NleG is a non-LEE-encoded effector protein of Escherichia coli. The site considered here consists mostly of loops, bordered by a short stretch of helix, and the binder is a helical miniprotein of 64 residues.

The target sequence, which may represent a single domain, is: MLRNRILSALPGMGGRNSLQEKISECAFTVDIEKLQCPITLEQPEKGIFVKNSDGSDVCTLFDAAAFSRLTGEDLPHPLTREPITSSMIVSQEQCIYDQAKGNFVIK

The starting binder is: DEDRRLFRRIYRNLTRLIDELNRGSSSRAARRYSKDFLKNIIEIIATLFGTESEEIRRLRRMLQ

A model of the two together, with the target as the first chain:
Amino acid sequence: MLRNRILSALPGMGGRNSLQEKISECAFTVDIEKLQCPITLEQPEKGIFVKNSDGSDVCTLFDAAAFSRLTGEDLPHPLTREPITSSMIVSQEQCIYDQAKGNFVIK
Amino acid sequence: DEDRRLFRRIYRNLTRLIDELNRGSSSRAARRYSKDFLKNIIEIIATLFGTESEEIRRLRRMLQ
């Protein structure tokens, strides 16, 4: 798969621009009640699922705009305080609600 | 402008939640978030929108 620049075309490469592209690709309109973003403390209209850490199957819903700002400041994940990588950003289709855990998980 | 609207929503939500925690409320939100988590969120918000605002100073005082 050939892209504009060799390094920036690879997943997890290109730093901040790669994160912003992934956020744009994976953000979705939230239509499920009672899901709150940990940053805004309210249900987002436009959301994004983010793994709690690079190796975690557990995902947290964030407001896409607030999360975009968080990554723009190079701040860590609010729940785990781990660095945020583009591989932690997942699409809506990759997540399912796990009632036993009370959270979203990777399928 | 979008930044200010987002910040004001967050400020309103944080103020309400911290008030509930300080009163010993058993609301679902108060049970879900610890004081330490909220201190972390306040500092994230301070970085995202500015550390010297009166609103941020107020939020910090509310959690002391």

All structures and outcomes described here are computed predictions, and none has been measured experimentally.

One target loop presents Pro38, Ile39, Thr40, Leu41 and Glu42, another presents Leu75, Pro76, Pro78, Leu79 and Arg81, and the helix contributes Arg69, Leu70 and Glu73. In the starting model, binder helix 1 lies along target Thr40 to Glu42, while helix 3 meets the second loop and the target helix. Each variant is made from, and compared with, the parent, meaning the best design up to that point.

The first variant combines Leu6Val in helix 1 with Ile41Ala in helix 3 and scores far below the parent. Binder Leu6 only grazes target Thr40, Ala66 and Arg69, as Ile41 does target Pro38, Ile39 and Pro78. With both shortened, the binder cannot be placed reliably, perhaps because one or both support its own helical packing.

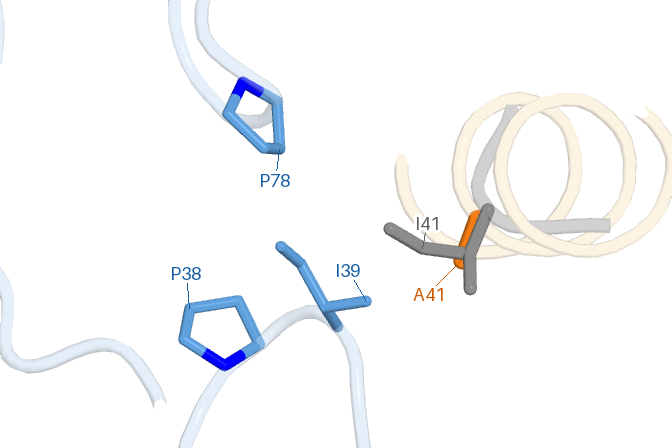
Ile41Ala is shown with target Pro38, Ile39 and Pro78, the old side chain in gray, the new one in orange and the target residues in blue. The close-ups each come from a single predicted structure, whose polar contacts are dashed; the text follows the consensus of the predictions, so the two can differ.

Arg32Asp in helix 2, paired with Phe49Ile in helix 3, also scores far below the parent. Originally, Phe49 rests against target Arg69 and Arg32 brushes target Gln36. The variant has no dependable binding geometry, and the charge reversal cannot be separated from the loss of the aromatic ring.

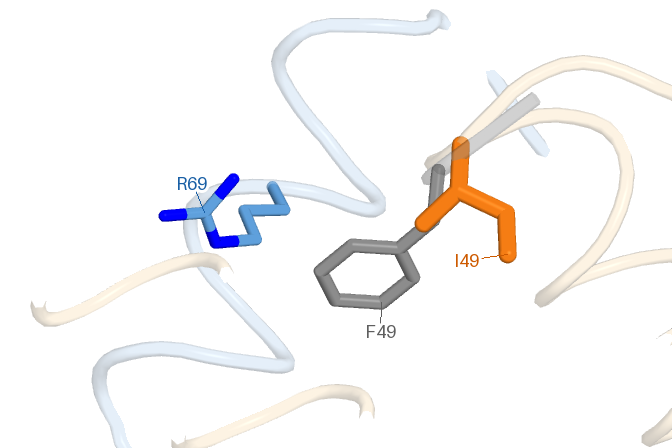
Phe49Ile is overlaid on the parent's pose beside target Arg69.

Gly50Arg, in the loop after helix 3, scores above the parent and is carried forward. Glycine makes no lasting target contact, whereas arginine reaches target Glu73 and forms a salt bridge, the likely source of the gain. Elsewhere, binder Leu17 gains contact with target Leu41, and binder Leu48 loses its packing against target Leu75.

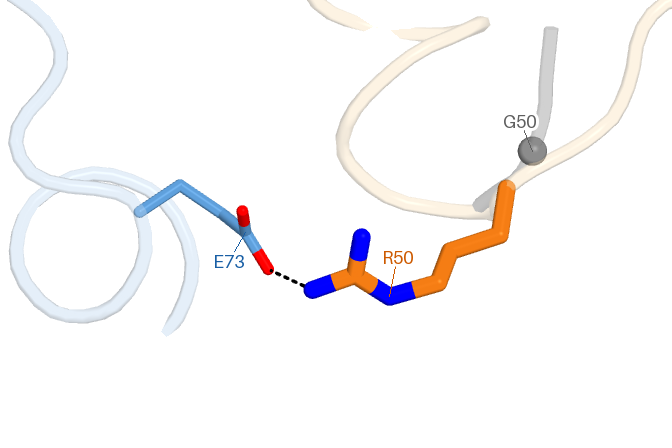
Gly50Arg is shown with target Glu73.

With Ile41Val alone, the design scores below its new parent. Valine, one carbon smaller, keeps the light contacts with target Pro38 and Ile39 but no longer reaches Pro78. Binder Tyr33 gains a hydrogen bond to target Gln36, but binder Asn40 and Ile44 lose packing against target Arg81 and Leu70, respectively. This suggests that Ile41 helps seat helix 3.

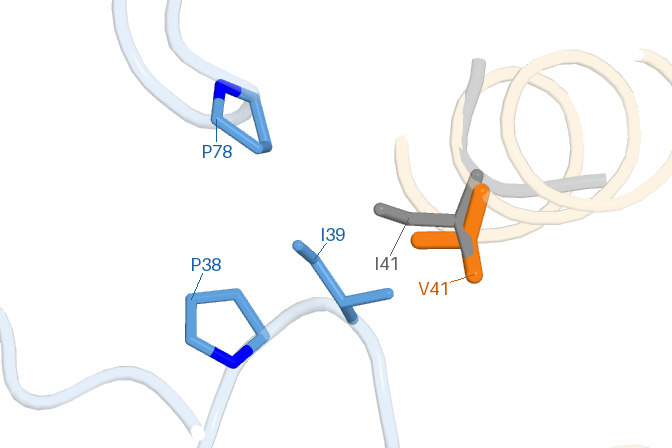
Ile41Val appears beside target Pro38, Ile39 and Pro78.

Two helix 1 edits, Ile10Met and Leu14Asn, together score far below the parent. Ile10 ordinarily lies against target Thr40 and Leu14 against target Leu41, but the variant yields no reliable complex. A polar amide is probably a poor partner for leucine, although the more flexible methionine may also contribute.

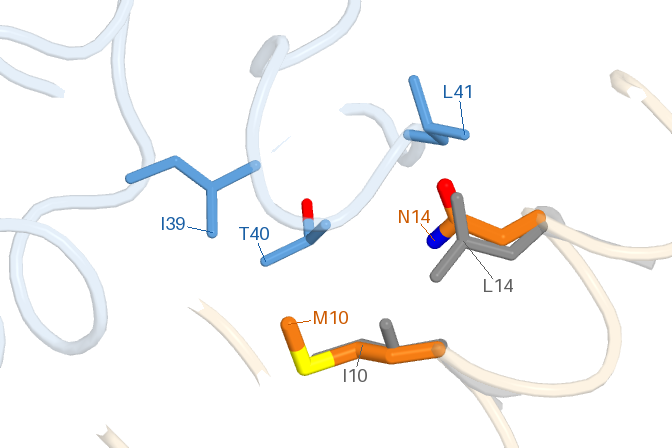
Ile10Met and Leu14Asn are drawn with target Ile39, Thr40 and Leu41.

Arg9Gln, also in helix 1, scores below the parent. Both side chains pack against target Glu42, but glutamine offers a neutral hydrogen bond where arginine forms a salt bridge. Because the contact itself survives, the positive charge appears to be what matters opposite this carboxylate.

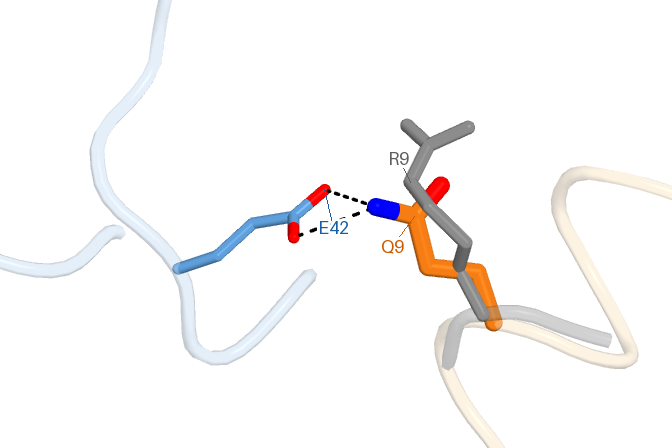
Arg9Gln is shown with target Glu42.

Combining Arg32Leu with Ile41Val gives a variant that scores far below the parent. Arg32 now only skims target Asn103, and Ile41 lightly meets target Pro38, Ile39 and Pro78, yet replacing both leaves the binder's placement uncertain. Ile41Val alone costs less, so removing the helix 2 arginine seems to add harm that its sparse contacts do not explain.

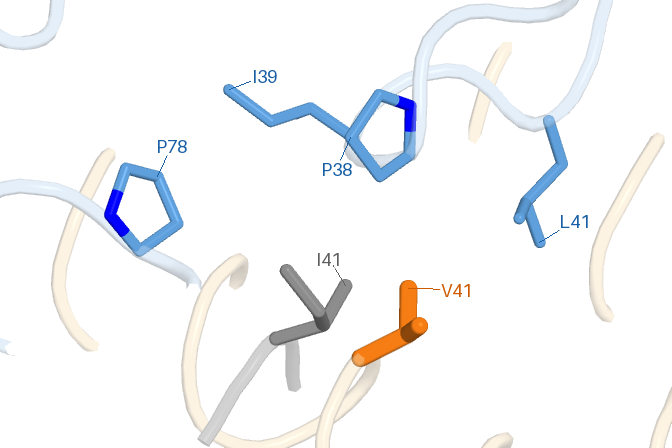
Ile41Val is drawn among target Pro38, Ile39, Leu41 and Pro78.

The variant carrying Leu14Phe and Phe49Glu scores far below the parent as well. In the parent, Leu14 sits against target Leu41 and Phe49 makes marginal contact with target Arg69; afterwards, no trustworthy arrangement emerges. Glutamate might seem a natural partner for arginine, but a charge at position 49, extra bulk at position 14, or both may disrupt packing.

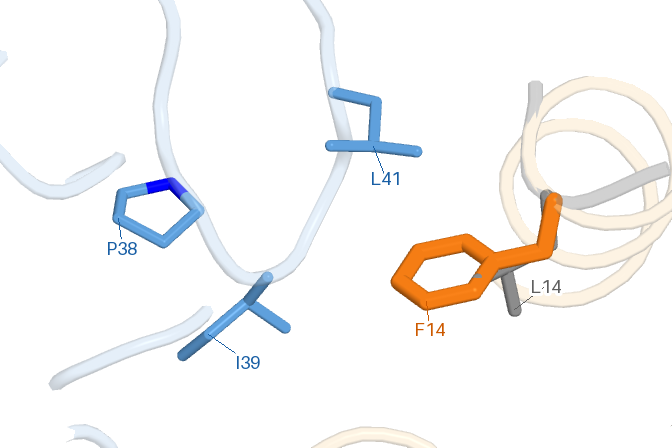
Leu14Phe appears with target Pro38, Ile39 and Leu41.

Asn40Gly in helix 3 scores below the parent. Asparagine hydrogen bonds to the backbone of target Pro78 and leans on target Arg81, while glycine retains only a faint contact with the latter. These losses plausibly account for the result, and glycine's low helix propensity may add to them.

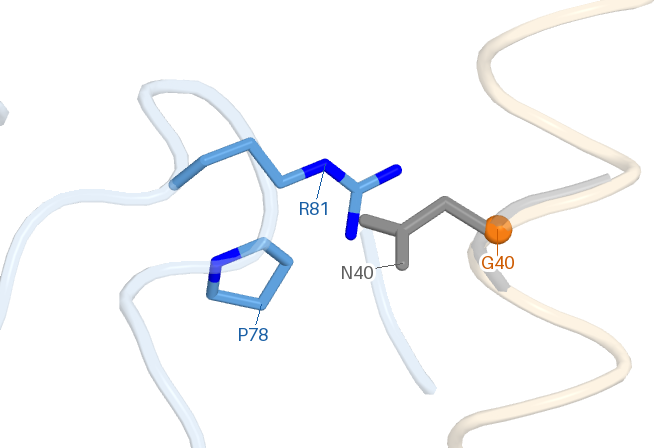
Asn40Gly is shown with target Pro78 and Arg81.

Together, Arg32Asn and Leu48Tyr score far below the parent. Leu48 in helix 3 normally packs against target Arg69, and Arg32 hardly engages target Asn103. The larger tyrosine may fit poorly against the target helix, but without a dependable model of the complex, neither edit can be singled out.

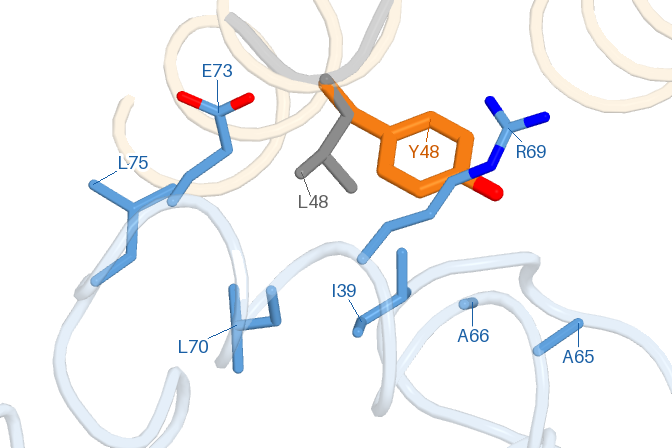
Leu48Tyr is overlaid on the parent's pose among target Ile39, Ala65, Ala66, Arg69, Leu70, Glu73 and Leu75.

Leu14Ala with Phe49Met likewise scores far below the parent. Alanine scarcely reaches target Leu41, against which leucine packs, while methionine keeps the same slight contact with target Arg69 as phenylalanine. Binder Ile44 also loses its packing against target Leu70. Reduced hydrophobic contact is a reasonable explanation, though the share of each edit is unknown.

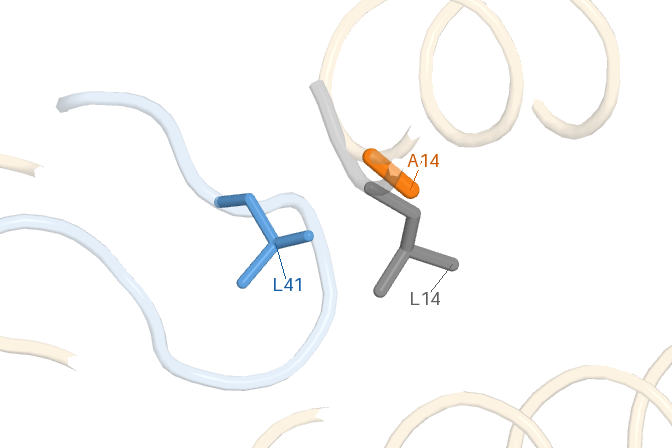
Leu14Ala is drawn beside target Leu41.

When Phe37Val in helix 3 accompanies Arg50Leu, the design scores far below the parent. Phenylalanine covers target Pro38, Pro78 and Leu79, whereas valine merely brushes the last two, and Leu50 cannot keep the salt bridge to target Glu73. Binder Tyr33 also loses packing against target Leu41. These losses apparently outweigh the renewed contact of binder Leu48 with target Leu75.

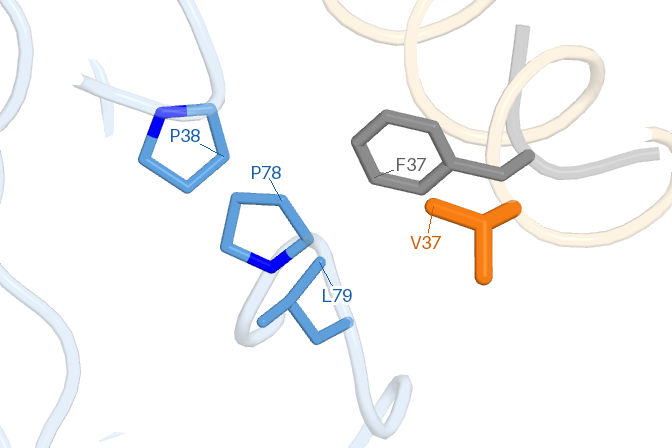
Phe37Val appears with target Pro38, Pro78 and Leu79.

Asp1Ser at the amino terminus and Thr47Ile in helix 3 score above the parent, and both are retained. Position 1 has no persistent target contact before or after, and position 47 packs against target Glu73 and Leu75 in both designs. The more hydrophobic isoleucine may suit that leucine better, although an effect of removing the aspartate's charge cannot be excluded.

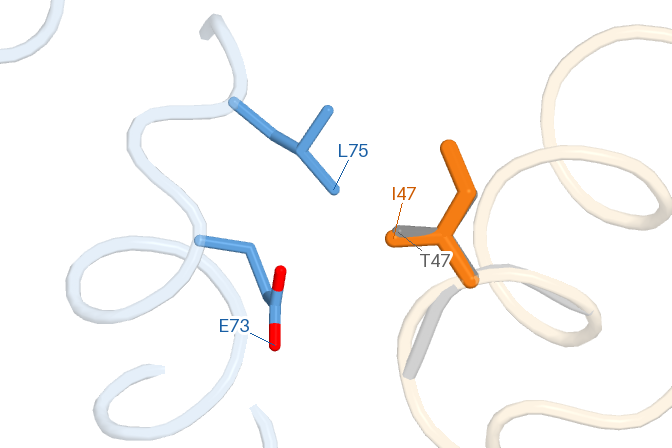
Thr47Ile is shown with target Glu73 and Leu75.

Against this parent, Ile10Thr with Ile47His scores far below. The immediate partners are unchanged: target Thr40 for position 10, and target Glu73 and Leu75 for position 47. Binder Asp3, Leu6 and Tyr33 gain contacts, but binder Leu17, Phe37 and Asn40 lose packing against target Leu41, Pro78 and Arg81, respectively. The more polar replacements may reach the same surfaces while seating the binder less well.

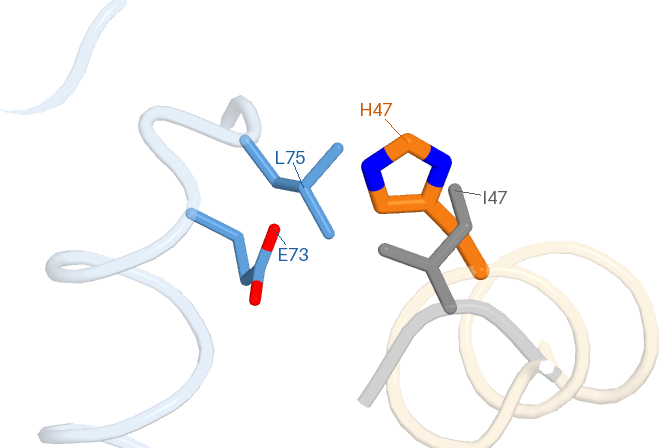
Ile47His is drawn beside target Glu73 and Leu75.

The helix 3 pair Phe37Gln and Asn40Tyr scores above the parent, and this variant takes its place. Gln37 gives up the ring's packing for a hydrogen bond to the backbone of target Leu79. Tyr40 gives up the hydrogen bond to target Pro78 and instead packs across target Pro76, Pro78 and Arg81. The positions thus exchange roles, plausibly to advantage, since aromatic rings pack well against prolines. Binder Tyr33 and Leu48 also gain contact with target Leu79 and Leu75, respectively, while binder Ile47 loses its packing against target Glu73.

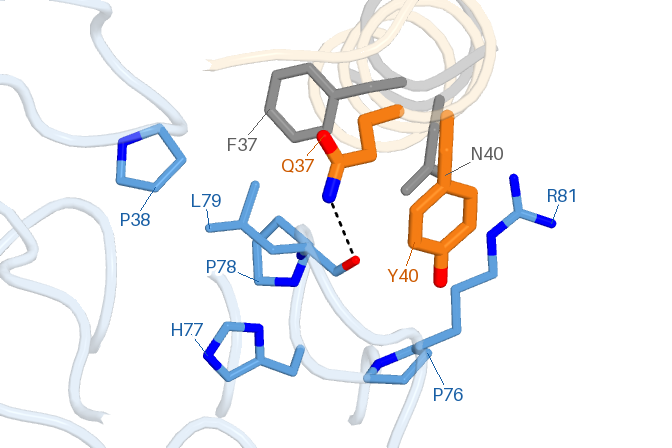
Asn40Tyr and Phe37Gln appear with target Pro38, Pro76, His77, Pro78, Leu79 and Arg81.

Leu17Asn in helix 1, combined with Arg50Ile, scores below the parent. Packing against target Leu41 dwindles to a light touch, and Ile50 offers no steady contact in place of the salt bridge to target Glu73. Binder Gln37 also loses its hydrogen bond to target Leu79. Any of these losses could contribute.

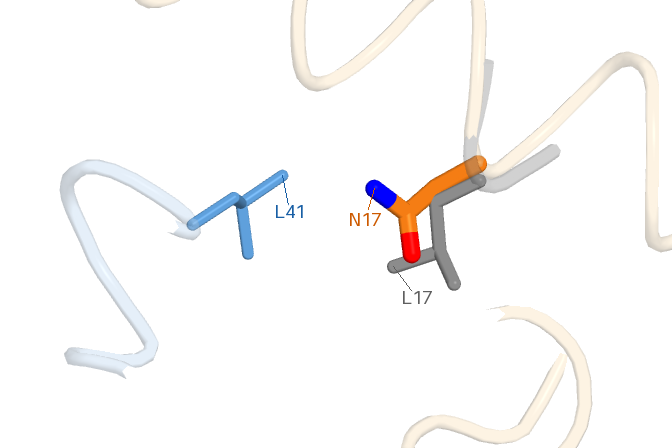
Leu17Asn is shown with target Leu41.

Arg28Pro in helix 2 scores about level with the parent and is not kept. Arginine only grazes the like-charged target Lys34, and proline makes no consistent contact. Although proline often disturbs helices, this position seems to matter little to the modelled interface.

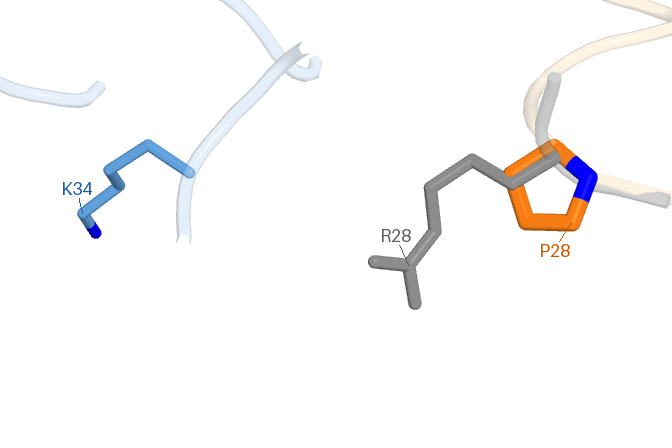
Arg28Pro is drawn with target Lys34.

A variant with Leu17Arg and the helix 3 edit Ile44Thr scores below the parent. Arg17 trades packing against target Leu41 for a hydrogen bond to target Gln36. Ile44 fits against target Leu70 and Pro78, whereas threonine only skims these and Leu75. Binder Leu48 picks up target Leu70, but binder Gln37 loses its backbone partner, target Leu79. The new contacts apparently fail to compensate.

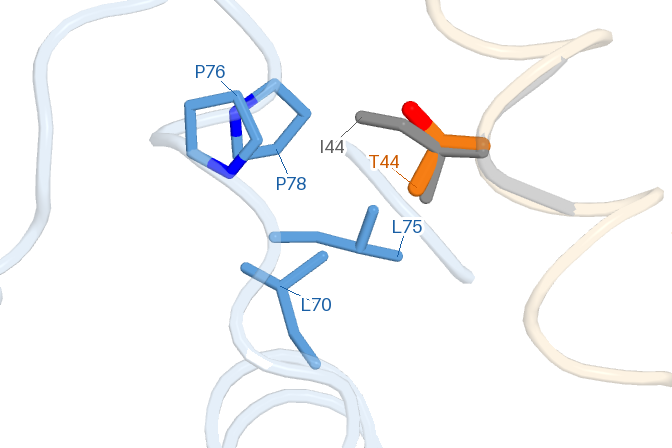
Ile44Thr appears among target Leu70, Leu75, Pro76 and Pro78.

Leu48Phe together with Arg50Gln scores below the parent. Position 48 keeps its packing and backbone hydrogen bond with target Arg69, but the ring exchanges target Glu73 and Leu75 for Ile39, Ala66 and Leu70. Gln50 loses the salt bridge to target Glu73, and binder Phe49 no longer packs against target Arg69. The lost charge pair could mask any benefit of the ring.

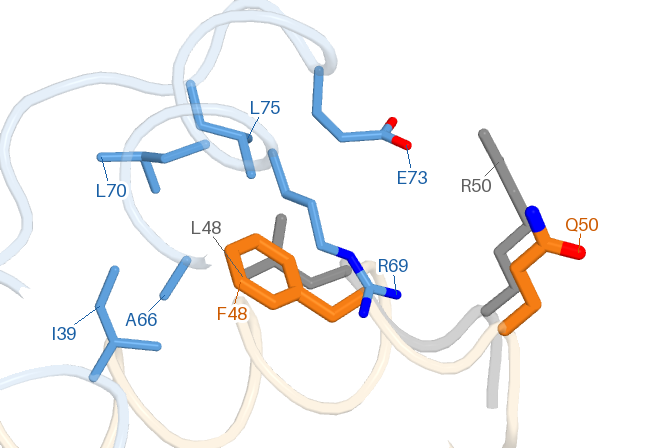
Leu48Phe and Arg50Gln are shown with target Ile39, Ala66, Arg69, Leu70, Glu73 and Leu75.

The best design overall carries Asp1Ser, Phe37Gln, Asn40Tyr, Thr47Ile and Gly50Arg. It scores far above the starting binder, and its interface is predicted with confidence.

Its sequence is: SEDRRLFRRIYRNLTRLIDELNRGSSSRAARRYSKDQLKYIIEIIAILFRTESEEIRRLRRMLQ

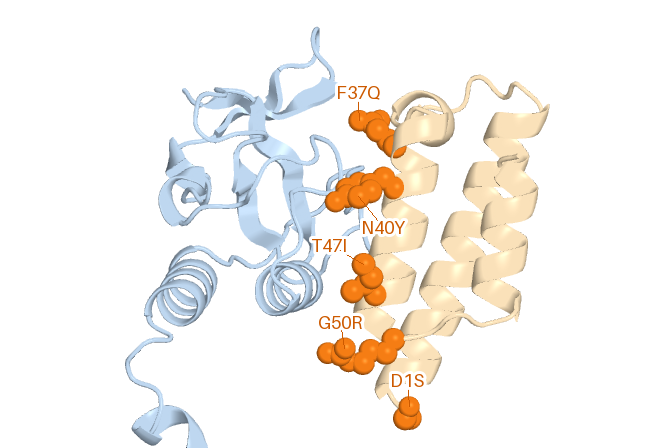
The whole final complex is shown with the target in pale blue, the binder in pale orange and the side chains that differ from the start as orange spheres.

Against NleG, the predictions favor a largely hydrophobic interface flanked by complementary charges. On binder helix 1, aliphatic Ile10, Leu14 and Leu17 cover target Thr40 and Leu41, while binder Asn13 hydrogen bonds to target Glu42 and the Thr40 backbone. On helix 3, Ile44, Ile47, Leu48 and Phe49 cover target Arg69, Leu70, Leu75 and Pro78, with binder Ile41 apparently in support. Binder Gln37 and Tyr40 are favored as a pair, supplying an amide for the target's Leu79 backbone and a ring for its prolines. Single edits support arginine at binder positions 9 and 50, opposite target Glu42 and Glu73, whereas the salt bridge from binder Asp3 to target Arg69 remains untested.

The predictions disfavor neutralizing either of those arginines, shortening binder Ile41 or placing glycine at position 40. Paired edits argue, less directly, against making the hydrophobic positions 10, 14, 17, 44 and 47 polar, resizing Leu14, putting an aromatic ring at position 48, or replacing Phe49 or Arg32. A binder residue with little target contact is therefore not necessarily free to change.